# Shaping an antibody Fv against a DUF1805 protein

The target was a DUF1805 domain-containing protein from Planctomycetota, and the sequence used may be just one domain of it. The binding site spanned helices and loops, with charged side chains surrounding a small hydrophobic patch.

Target sequence: MSQPLPRHTTRELSFENGTAIGISNRWNGGQYCSILTEAGIVGCGIYDLATATEFGQAIAIAKGTPEIPLVEPEDLFDAPIVGCTPRAEEIGVRPGMTGREAAELMLKAGP

Starting antibody Fv: VH: QITLKESGPTLVKPTQTLTLTCTFSGFSKSTGIVYDSWIRQPPGKALEWLASINKFDDKYNNPSLKSRLTVTKDTSKNQVVLTMTNMDPVDTATYYCARIDLGDRPYLVIDVWGQGTLVTVSS VL: DIQMTQSPSSLSTSVGDRVTITCRASQGISKHLAWYQQKPGKAPKLLIYAASTLESGVASRFSGSGSGTDFTFTISSLQPEDVATYFCQQGYTYQFTFGQGTKLEIK

The two are predicted to dock like this:
């Protein structure tokens, strides 16, 4: 029997300030999802903010719960941001905002 | 220019529920996230943020009061409504509605305040 | 939450004097600090945001500085119309908080 493959999906997400790319990756015992914009990324906790900060990247990390885990990019919409890089902060992202608010700010800022 | 005006009762008895309405008037062209907020100021004391709501119906309540607070928005009436349950004399304060617009500057600052309404909680 | 400690609590000085008010955050807030002026019976008025940026229409005698945890507000030459209470406010998180205020009076 063949080994199962990890799952990767990509789709467009429409926001008031533009279009982003949503991704979902799943493998044995693991998953992450992200909203990708030209200005930066709204993601789950797998992203390393220290490295992103070193490279001047705008990244905001949202937190799920065991009851409402972050598996699809739409799950980030209502999830609270628990940390972000200085570049995301310059764009207006703050801890406690929703992933939707962070994505809208990044799309508003543009490249 | 947008203006904000608070309305509601000025005297409330202990244990009653306070309902305040913020009505917007005028013109504002915002290209960013706008928070409509409630802030109070007890006589002679610091301002305290209570609750905020944005156009996406995301709601934020002060954690120390969150079980007592409800904020809702009626866009058809240009209104934001605060409900605060189980009022106590320590809740006597001037209540302000306020607006934060991240479209003009990416900072959480209040550049439009209502006039404020004094709510007294007394038997 | 982030506590804002403001000093002094009150200040009495003369017209033309330089006024300095300080504000300290309980944790780093970068430059996400605003200063407001509040006159009796009125809502606060925004003077300074981003620690040092003057709001449009605000007199140039007002200024702010600082970053991180320690911030300073200055009136270079006090005018009679500057009698008010002044507050700092952190806007680093959506749960924004205010200093206790500094009541400024003229001798």
């Amino acid at each position: 029997m063949s080994q199962p493959l990890p799952r990767h999906t990509t789709r467009e997400l429409s926001f008031e300030n533009g279009t982003a790319i949503g991704i979902s990756n799943r493998w044995n015992g693991g998953q992450y999802c992200s909203i990708l914009t030209e200005a930066g990324i709204v993601g789950c906790g797998i992203y390393d903010l220290a490295t992103a900060t070193e490279f001047g990247q705008a990244i905001a990390i949202a937190k799920g719960t065991p009851e409402i885990p972050l598996v699809e990019p739409e799950d980030l919409f209502d999830a609270p941001i628990v940390g972000c890089t200085p570049r995301a902060e310059e764009i207006g992202v703050r801890p406690g905002m929703t992933g939707r608010e962070a994505a809208e700010l990044m799309l508003k800022a543009g490249p | 220019q947008i203006t904000l005006k608070e309305s509601g009762p000025t005297l409330v008895k202990p244990t009653q529920t306070l309902t305040l309405t913020c009505t917007f008037s005028g013109f504002s062209k915002s290209t960013g996230i706008v928070y409509d907020s409630w802030i109070r100021q007890p006589p002679g004391k610091a301002l305290e943020w209570l609750a905020s709501i944005n156009k996406f119906d995301d709601k934020y309540n002060n954690p120390s009061l969150k079980s007592r607070l409800t904020v809702t928005k009626d866009t058809s009436k240009n209104q934001v409504v605060l409900t605060m349950t189980n009022m106590d004399p320590v809740d006597t304060a001037t209540y302000y509605c306020a607006r934060i617009d991240l479209g003009d500057r990416p900072y959480l600052v209040i550049d439009v305040w209502g006039q404020g309404t004094l709510v007294t909680v007394s038997s | 939450d982030i506590q804002m400690t403001q000093s002094p609590s009150s200040l009495s000085t003369s017209v033309g004097d330089r006024v300095t008010i300080t504000c300290r955050a309980s944790q780093g807030i970068s430059k996400h600090l605003a200063w407001y002026q509040q006159k009796p019976g009125k809502a606060p008025k925004l003077l300074i945001y981003a620690a040092s940026t003057l709001e449009s229409g605000v007199a140039s005698r007002f200024s702010g500085s600082g970053s991180g945890t320690d911030f300073t507000f200055t009136i270079s030459s006090l005018q009679p119309e500057d009698v008010a209470t002044y507050f700092c406010q952190q806007g680093y998180t959506y749960q924004f908080t205010f200093g206790q205020g500094t009541k400024l009076e003229i001798k």

Every structure and binding outcome described here was computed rather than measured. Residues are numbered sequentially along each chain, without an antibody numbering scheme.

In the starting model, the heavy chain faced the helix bearing target Arg100, Glu101, Glu104, Leu105 and Lys108. The light chain met target Glu89 and the loop around Arg94.

## The Arg94 loop and the Leu105 patch

The first mutant's changes, light-chain G91D and Y94V, were expected to raise affinity greatly. Light-chain Gly91 had only grazed target Arg94, whereas aspartate formed a salt bridge and a backbone hydrogen bond with it. Light-chain Val94 kept the tyrosine's packing against target Gly96, added Met97 and made a backbone-to-backbone hydrogen bond with Pro95. Charge pairing and a closer fit to the loop may both have helped. This mutant became the current lead.

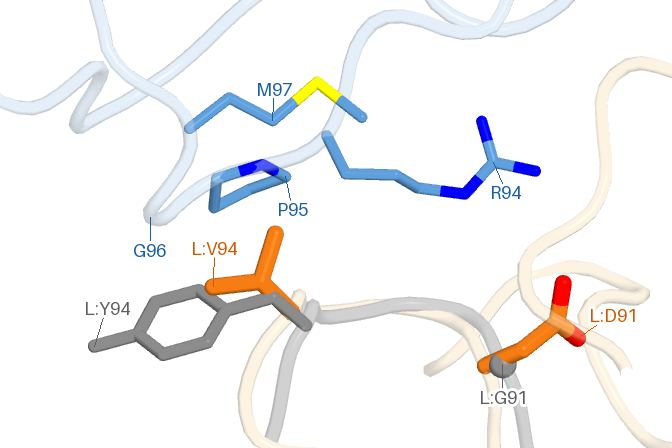
Light-chain G91D and Y94V are shown with target Arg94, Pro95, Gly96 and Met97, with old side chains gray, new ones orange and target residues blue. The close-ups each come from a single predicted structure, whose polar contacts are dashed; the description keeps to bonds found in a majority of the models.

Once heavy-chain T31E and L102F were introduced, the modelled antibody became neither a tighter nor a weaker binder. The glutamate still reached target Lys108, through a backbone hydrogen bond, and the phenylalanine extended the leucine's packing from target Leu105 to Gly92 and Met97. However, light-chain Asp91 lost its bonds to target Arg94, and heavy-chain Tyr35 left Met97. Gains and losses perhaps cancelled, and neither change was kept.

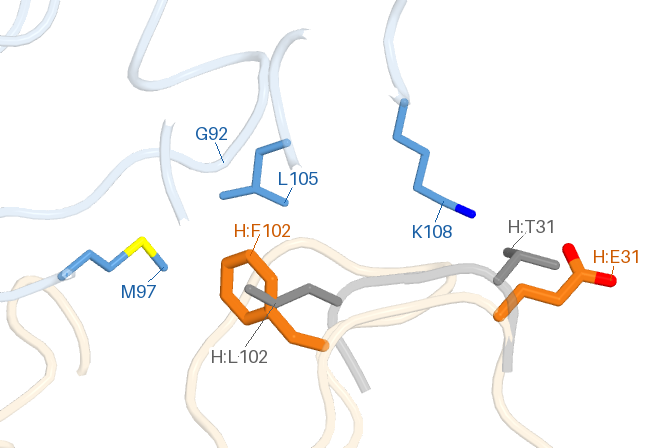
Heavy-chain T31E and L102F are shown with target Gly92, Met97, Leu105 and Lys108.

Heavy-chain I33P, L102F and G103I with light-chain D91N were predicted to leave the antibody binding far less tightly. No reliable pose emerged, so contacts could not explain the result. Proline may have distorted the loop where isoleucine had rested against target Glu101 and Leu105, while asparagine lacked the charge to pair with target Arg94.

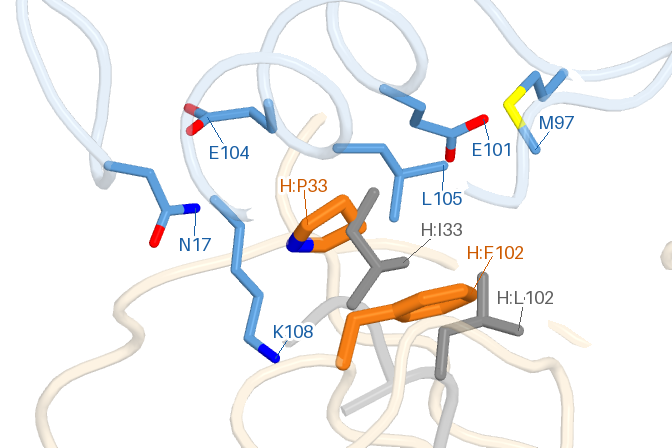
Heavy-chain I33P and L102F appear beside target Met97, Glu101, Glu104, Leu105 and Lys108.

## The helix around Glu101

Heavy-chain F56H was expected to lower affinity. Phenylalanine had lain against target Arg100 and Glu104, but histidine reached only Arg100. Heavy-chain Asp58 also lost its hydrogen bond to target Thr98, and heavy-chain Leu102 left target Leu105. The smaller, more polar ring probably covered the hydrocarbon stems of the charged side chains less well.

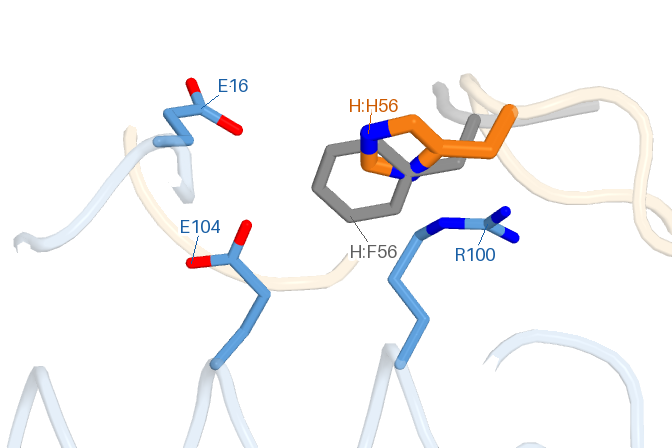
Heavy-chain F56H is shown with target Glu16, Arg100 and Glu104.

With heavy-chain I33W and Y35A in place, the antibody became a far weaker binder in the prediction. It could not be placed on the target with confidence. Alanine removed a ring that had touched target Met97 and hydrogen-bonded to Glu101, and tryptophan may have crowded the space that isoleucine had filled against the helix. Either change could have been responsible.

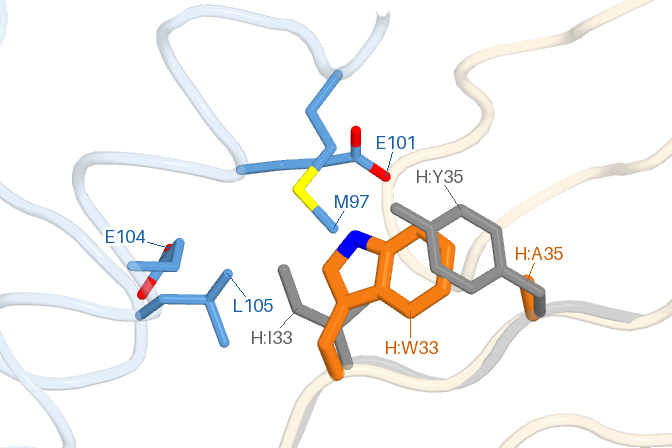
Heavy-chain I33W and Y35A, laid onto the earlier design's pose, appear with target Met97, Glu101, Glu104 and Leu105.

## Charged side chains across the site

Light-chain D91F was predicted to leave the antibody binding much less tightly. The aspartate's salt bridge and backbone hydrogen bond to target Arg94 gave way to a glancing contact. This suggested that the position suited a small acid, although the ring's bulk may also have mattered, since an earlier mutant had lost the same bonds at no net cost.

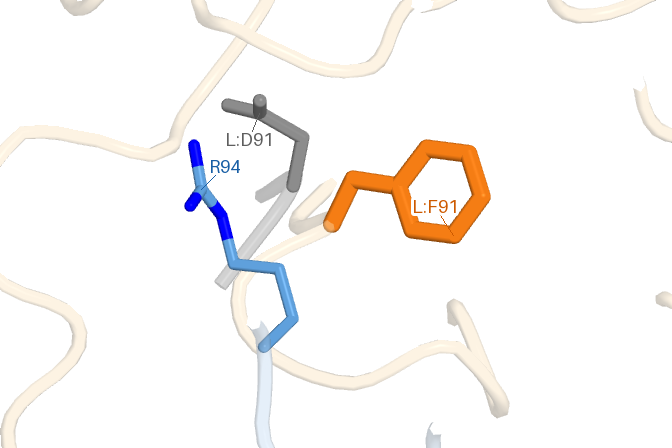
Light-chain D91F is shown beside target Arg94.

Heavy-chain G103F with light-chain Y92D was expected to reduce affinity. The phenylalanine packed against target Lys108, which glycine had hardly reached, but heavy-chain Thr31 lost its hydrogen bond to that lysine. The aspartate gave up the tyrosine's packing against target Pro95. Aromatic rings sit well against proline, so that loss plausibly contributed.

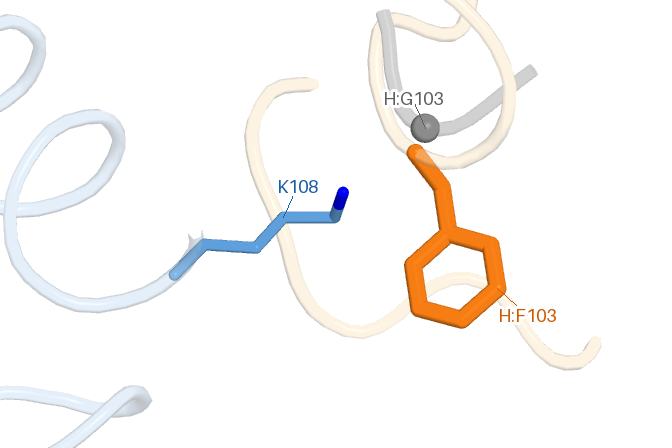
Heavy-chain G103F is shown beside target Lys108.

Once heavy-chain Y35F was introduced, the modelled antibody became a much weaker binder. Tyrosine had packed against target Met97 and Glu101 and hydrogen-bonded to the latter, while the mutant gave no dependable pose. Because only a hydroxyl had been removed, the likeliest inference was that this position needed a hydrogen-bond donor for the target's carboxylate.

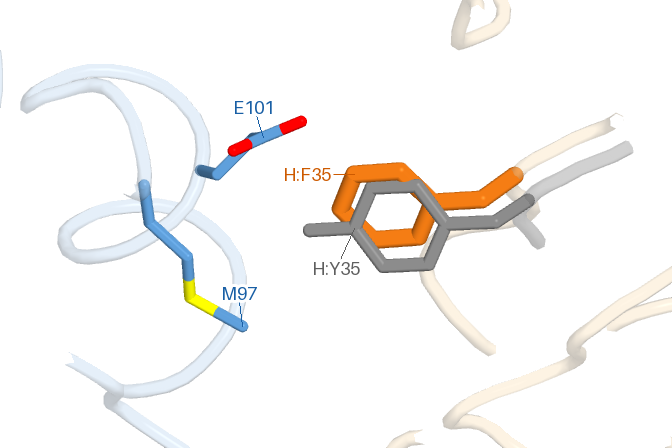
Heavy-chain Y35F appears with target Met97 and Glu101.

Light-chain H32Y was predicted to leave the antibody binding more tightly. Histidine had hydrogen-bonded to target Glu89 and Arg94 and packed against the arginine. Tyrosine packed against both without those bonds, suggesting that a broader, uncharged ring served better here. The change joined light-chain G91D and Y94V in the current lead.

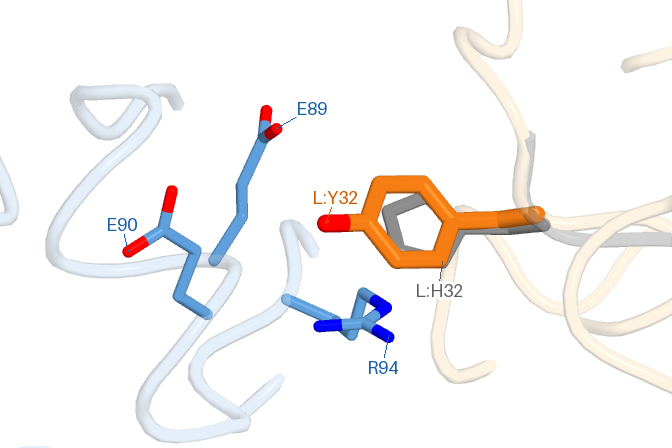
Light-chain H32Y is shown with target Glu89, Glu90 and Arg94.

## The heavy-chain loops

Heavy-chain G32R, N54T, F56P and P106I together were expected to lower affinity sharply. The arginine reached target Asn17, where glycine had only brushed Lys108, and the threonine preserved the asparagine's hydrogen bond to target Glu101. The isoleucine kept a backbone bond to target Arg94 and added packing against Glu90 and Gly92. Heavy-chain Pro56, however, lost all the phenylalanine's contacts with target Glu16, Arg100 and Glu104. That was a plausible cause, though it was not isolated.

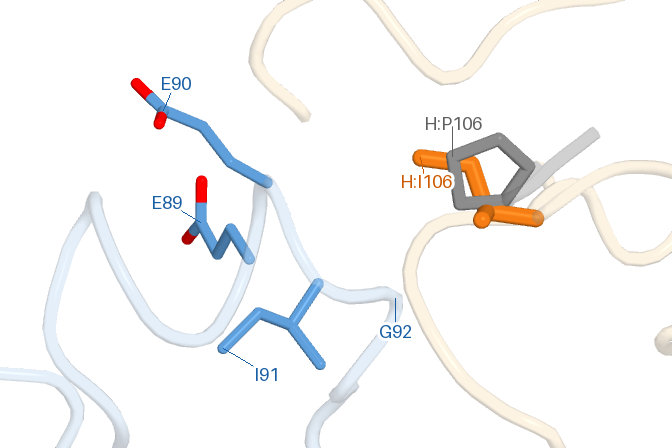
Heavy-chain P106I appears with target Glu89, Glu90, Ile91 and Gly92.

With heavy-chain T31E, Y35H, D58Q and Y60F introduced, the antibody became a tighter binder in the prediction. Heavy-chain Asp58 had formed a salt bridge with target Arg100 but sat near the like charges of Asp78 and Glu101. Neutral glutamine hydrogen-bonded to target Asp78, Thr98 and the Phe77 backbone, probably relieving repulsion.

Heavy-chain His35 preserved the hydrogen bond to target Glu101, while heavy-chain Phe60 gave up its own and lay against target Met97 and Thr98. Heavy-chain Glu31 lost the threonine's bonds to target Lys108. No single change could be credited, and all four entered the current lead.

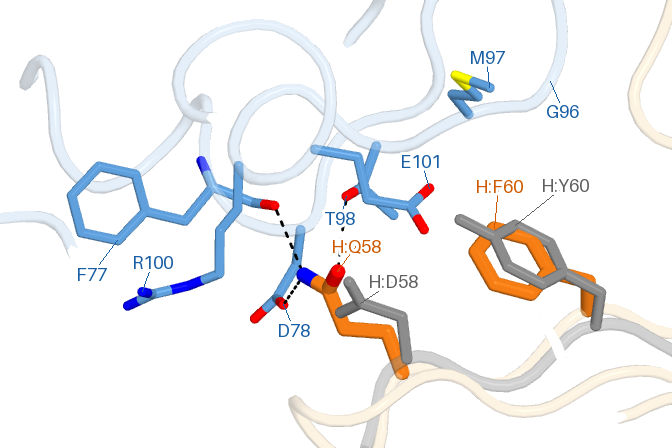
Heavy-chain D58Q and Y60F are shown with target Phe77, Asp78, Met97, Thr98, Arg100 and Glu101.

## The flanks at Glu89 and Glu16

Light-chain Y32R was predicted to leave the antibody binding far less tightly. Where tyrosine had simply packed, arginine gained a salt bridge to target Glu89 and a hydrogen bond to its backbone, but also put a positive charge beside target Arg94. Light-chain Tyr92 lost its contacts with target Glu89 and Pro95. Repulsion and the disturbed neighbour apparently outweighed the new bonds.

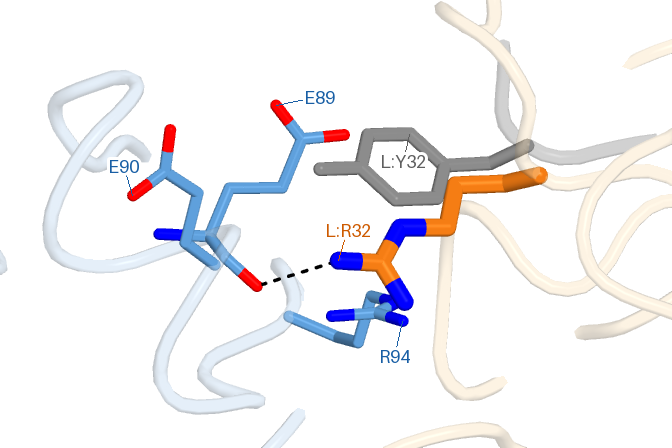
Light-chain Y32R appears with target Glu89, Glu90 and Arg94.

Heavy-chain F56Y was expected to leave affinity essentially intact. The ring still covered target Arg100 and Glu104, and a hydrogen bond replaced the packing against Glu16, while light-chain Tyr92 slipped off target Pro95. The position seemed to tolerate a hydroxyl without profiting from it, and the current lead kept phenylalanine.

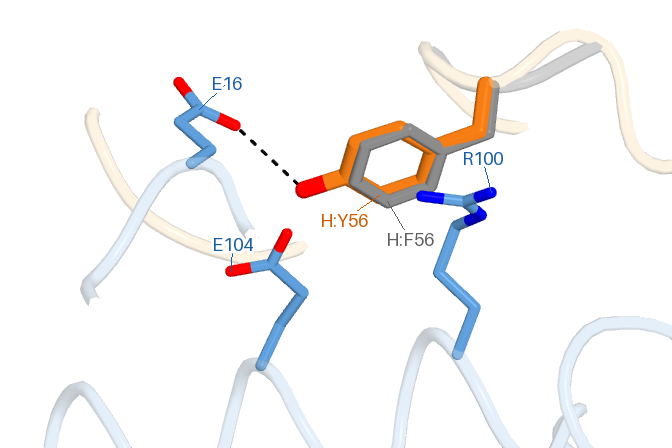
Heavy-chain F56Y is shown with target Glu16, Arg100 and Glu104.

## Around Pro95 and Met97

Once light-chain T93L and V94R were introduced, the modelled antibody became a far weaker binder. The threonine had touched target Pro95, and the valine had fitted closely along Pro95, Gly96 and Met97. Longer side chains may have obstructed that approach, but there was no trustworthy pose to show it.

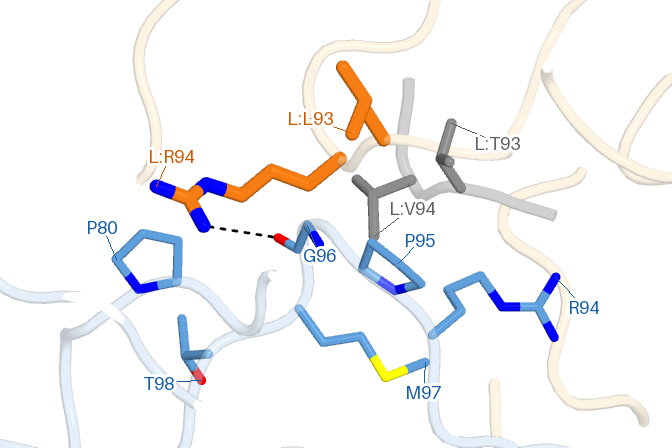
Light-chain T93L and V94R appear with target Pro80 and the loop from Arg94 to Thr98.

Heavy-chain H35F, Y107N and L108M with light-chain Y32W were predicted to leave the antibody binding less tightly. The phenylalanine packed against target Met97 and Glu101 but lost the histidine's hydrogen bond. The methionine kept target Met97 but released Arg94, which heavy-chain position 107 scarcely touched before or after. The tryptophan added a hydrogen bond to target Glu89 and packing against Glu90, yet light-chain Tyr92 lost its contacts. The missing donor echoed heavy-chain Y35F, though the blame could not be divided.

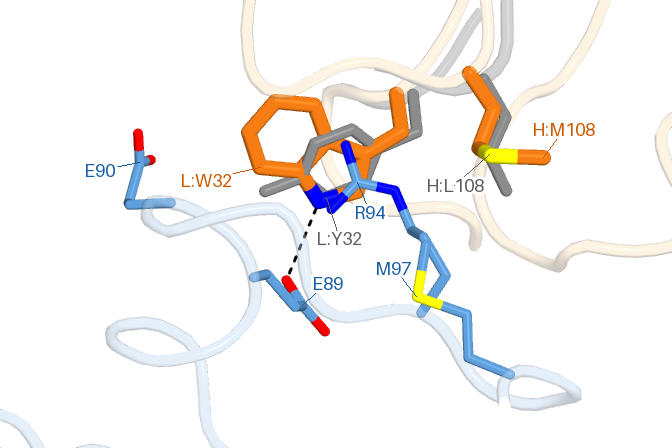
Light-chain Y32W and heavy-chain L108M are shown with target Glu89, Glu90, Arg94 and Met97.

## The whole interface

The best design carried heavy-chain T31E, Y35H, D58Q and Y60F with light-chain H32Y, G91D and Y94V. It was predicted to bind far more tightly than the start, through a confidently modelled interface.

Best design: VH: QITLKESGPTLVKPTQTLTLTCTFSGFSKSEGIVHDSWIRQPPGKALEWLASINKFDQKFNNPSLKSRLTVTKDTSKNQVVLTMTNMDPVDTATYYCARIDLGDRPYLVIDVWGQGTLVTVSS VL: DIQMTQSPSSLSTSVGDRVTITCRASQGISKYLAWYQQKPGKAPKLLIYAASTLESGVASRFSGSGSGTDFTFTISSLQPEDVATYFCQQDYTVQFTFGQGTKLEIK

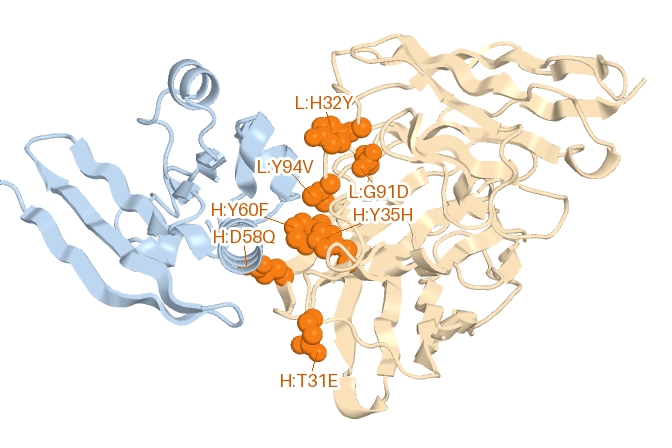
The whole complex is shown with the target pale blue, the antibody pale orange and side chains that differ from the start as orange spheres.

Along the target's Arg94 loop, the predictions favored aspartate at light-chain 91 to pair with the arginine and tyrosine at light-chain 32 to lie against it. They also favored designs with an aromatic ring at light-chain 92 and compact residues at 93 and 94, close to target Pro95.

Around target Glu101, they favored a hydrogen-bonding ring, histidine or tyrosine, at heavy-chain 35, with isoleucine at 33 and phenylalanine or tyrosine at 56. Neutral, polar glutamine at heavy-chain 58 and phenylalanine at 60 were favored as part of a group, while heavy-chain Leu102 and Leu108 covered target Met97.

The predictions argued against removing the donor at heavy-chain 35, shrinking the ring at heavy-chain 56, putting a bulky hydrophobic residue at light-chain 91 or placing a positive charge beside target Arg94. Extra contacts at the rim did not improve predicted binding when these central ones were lost.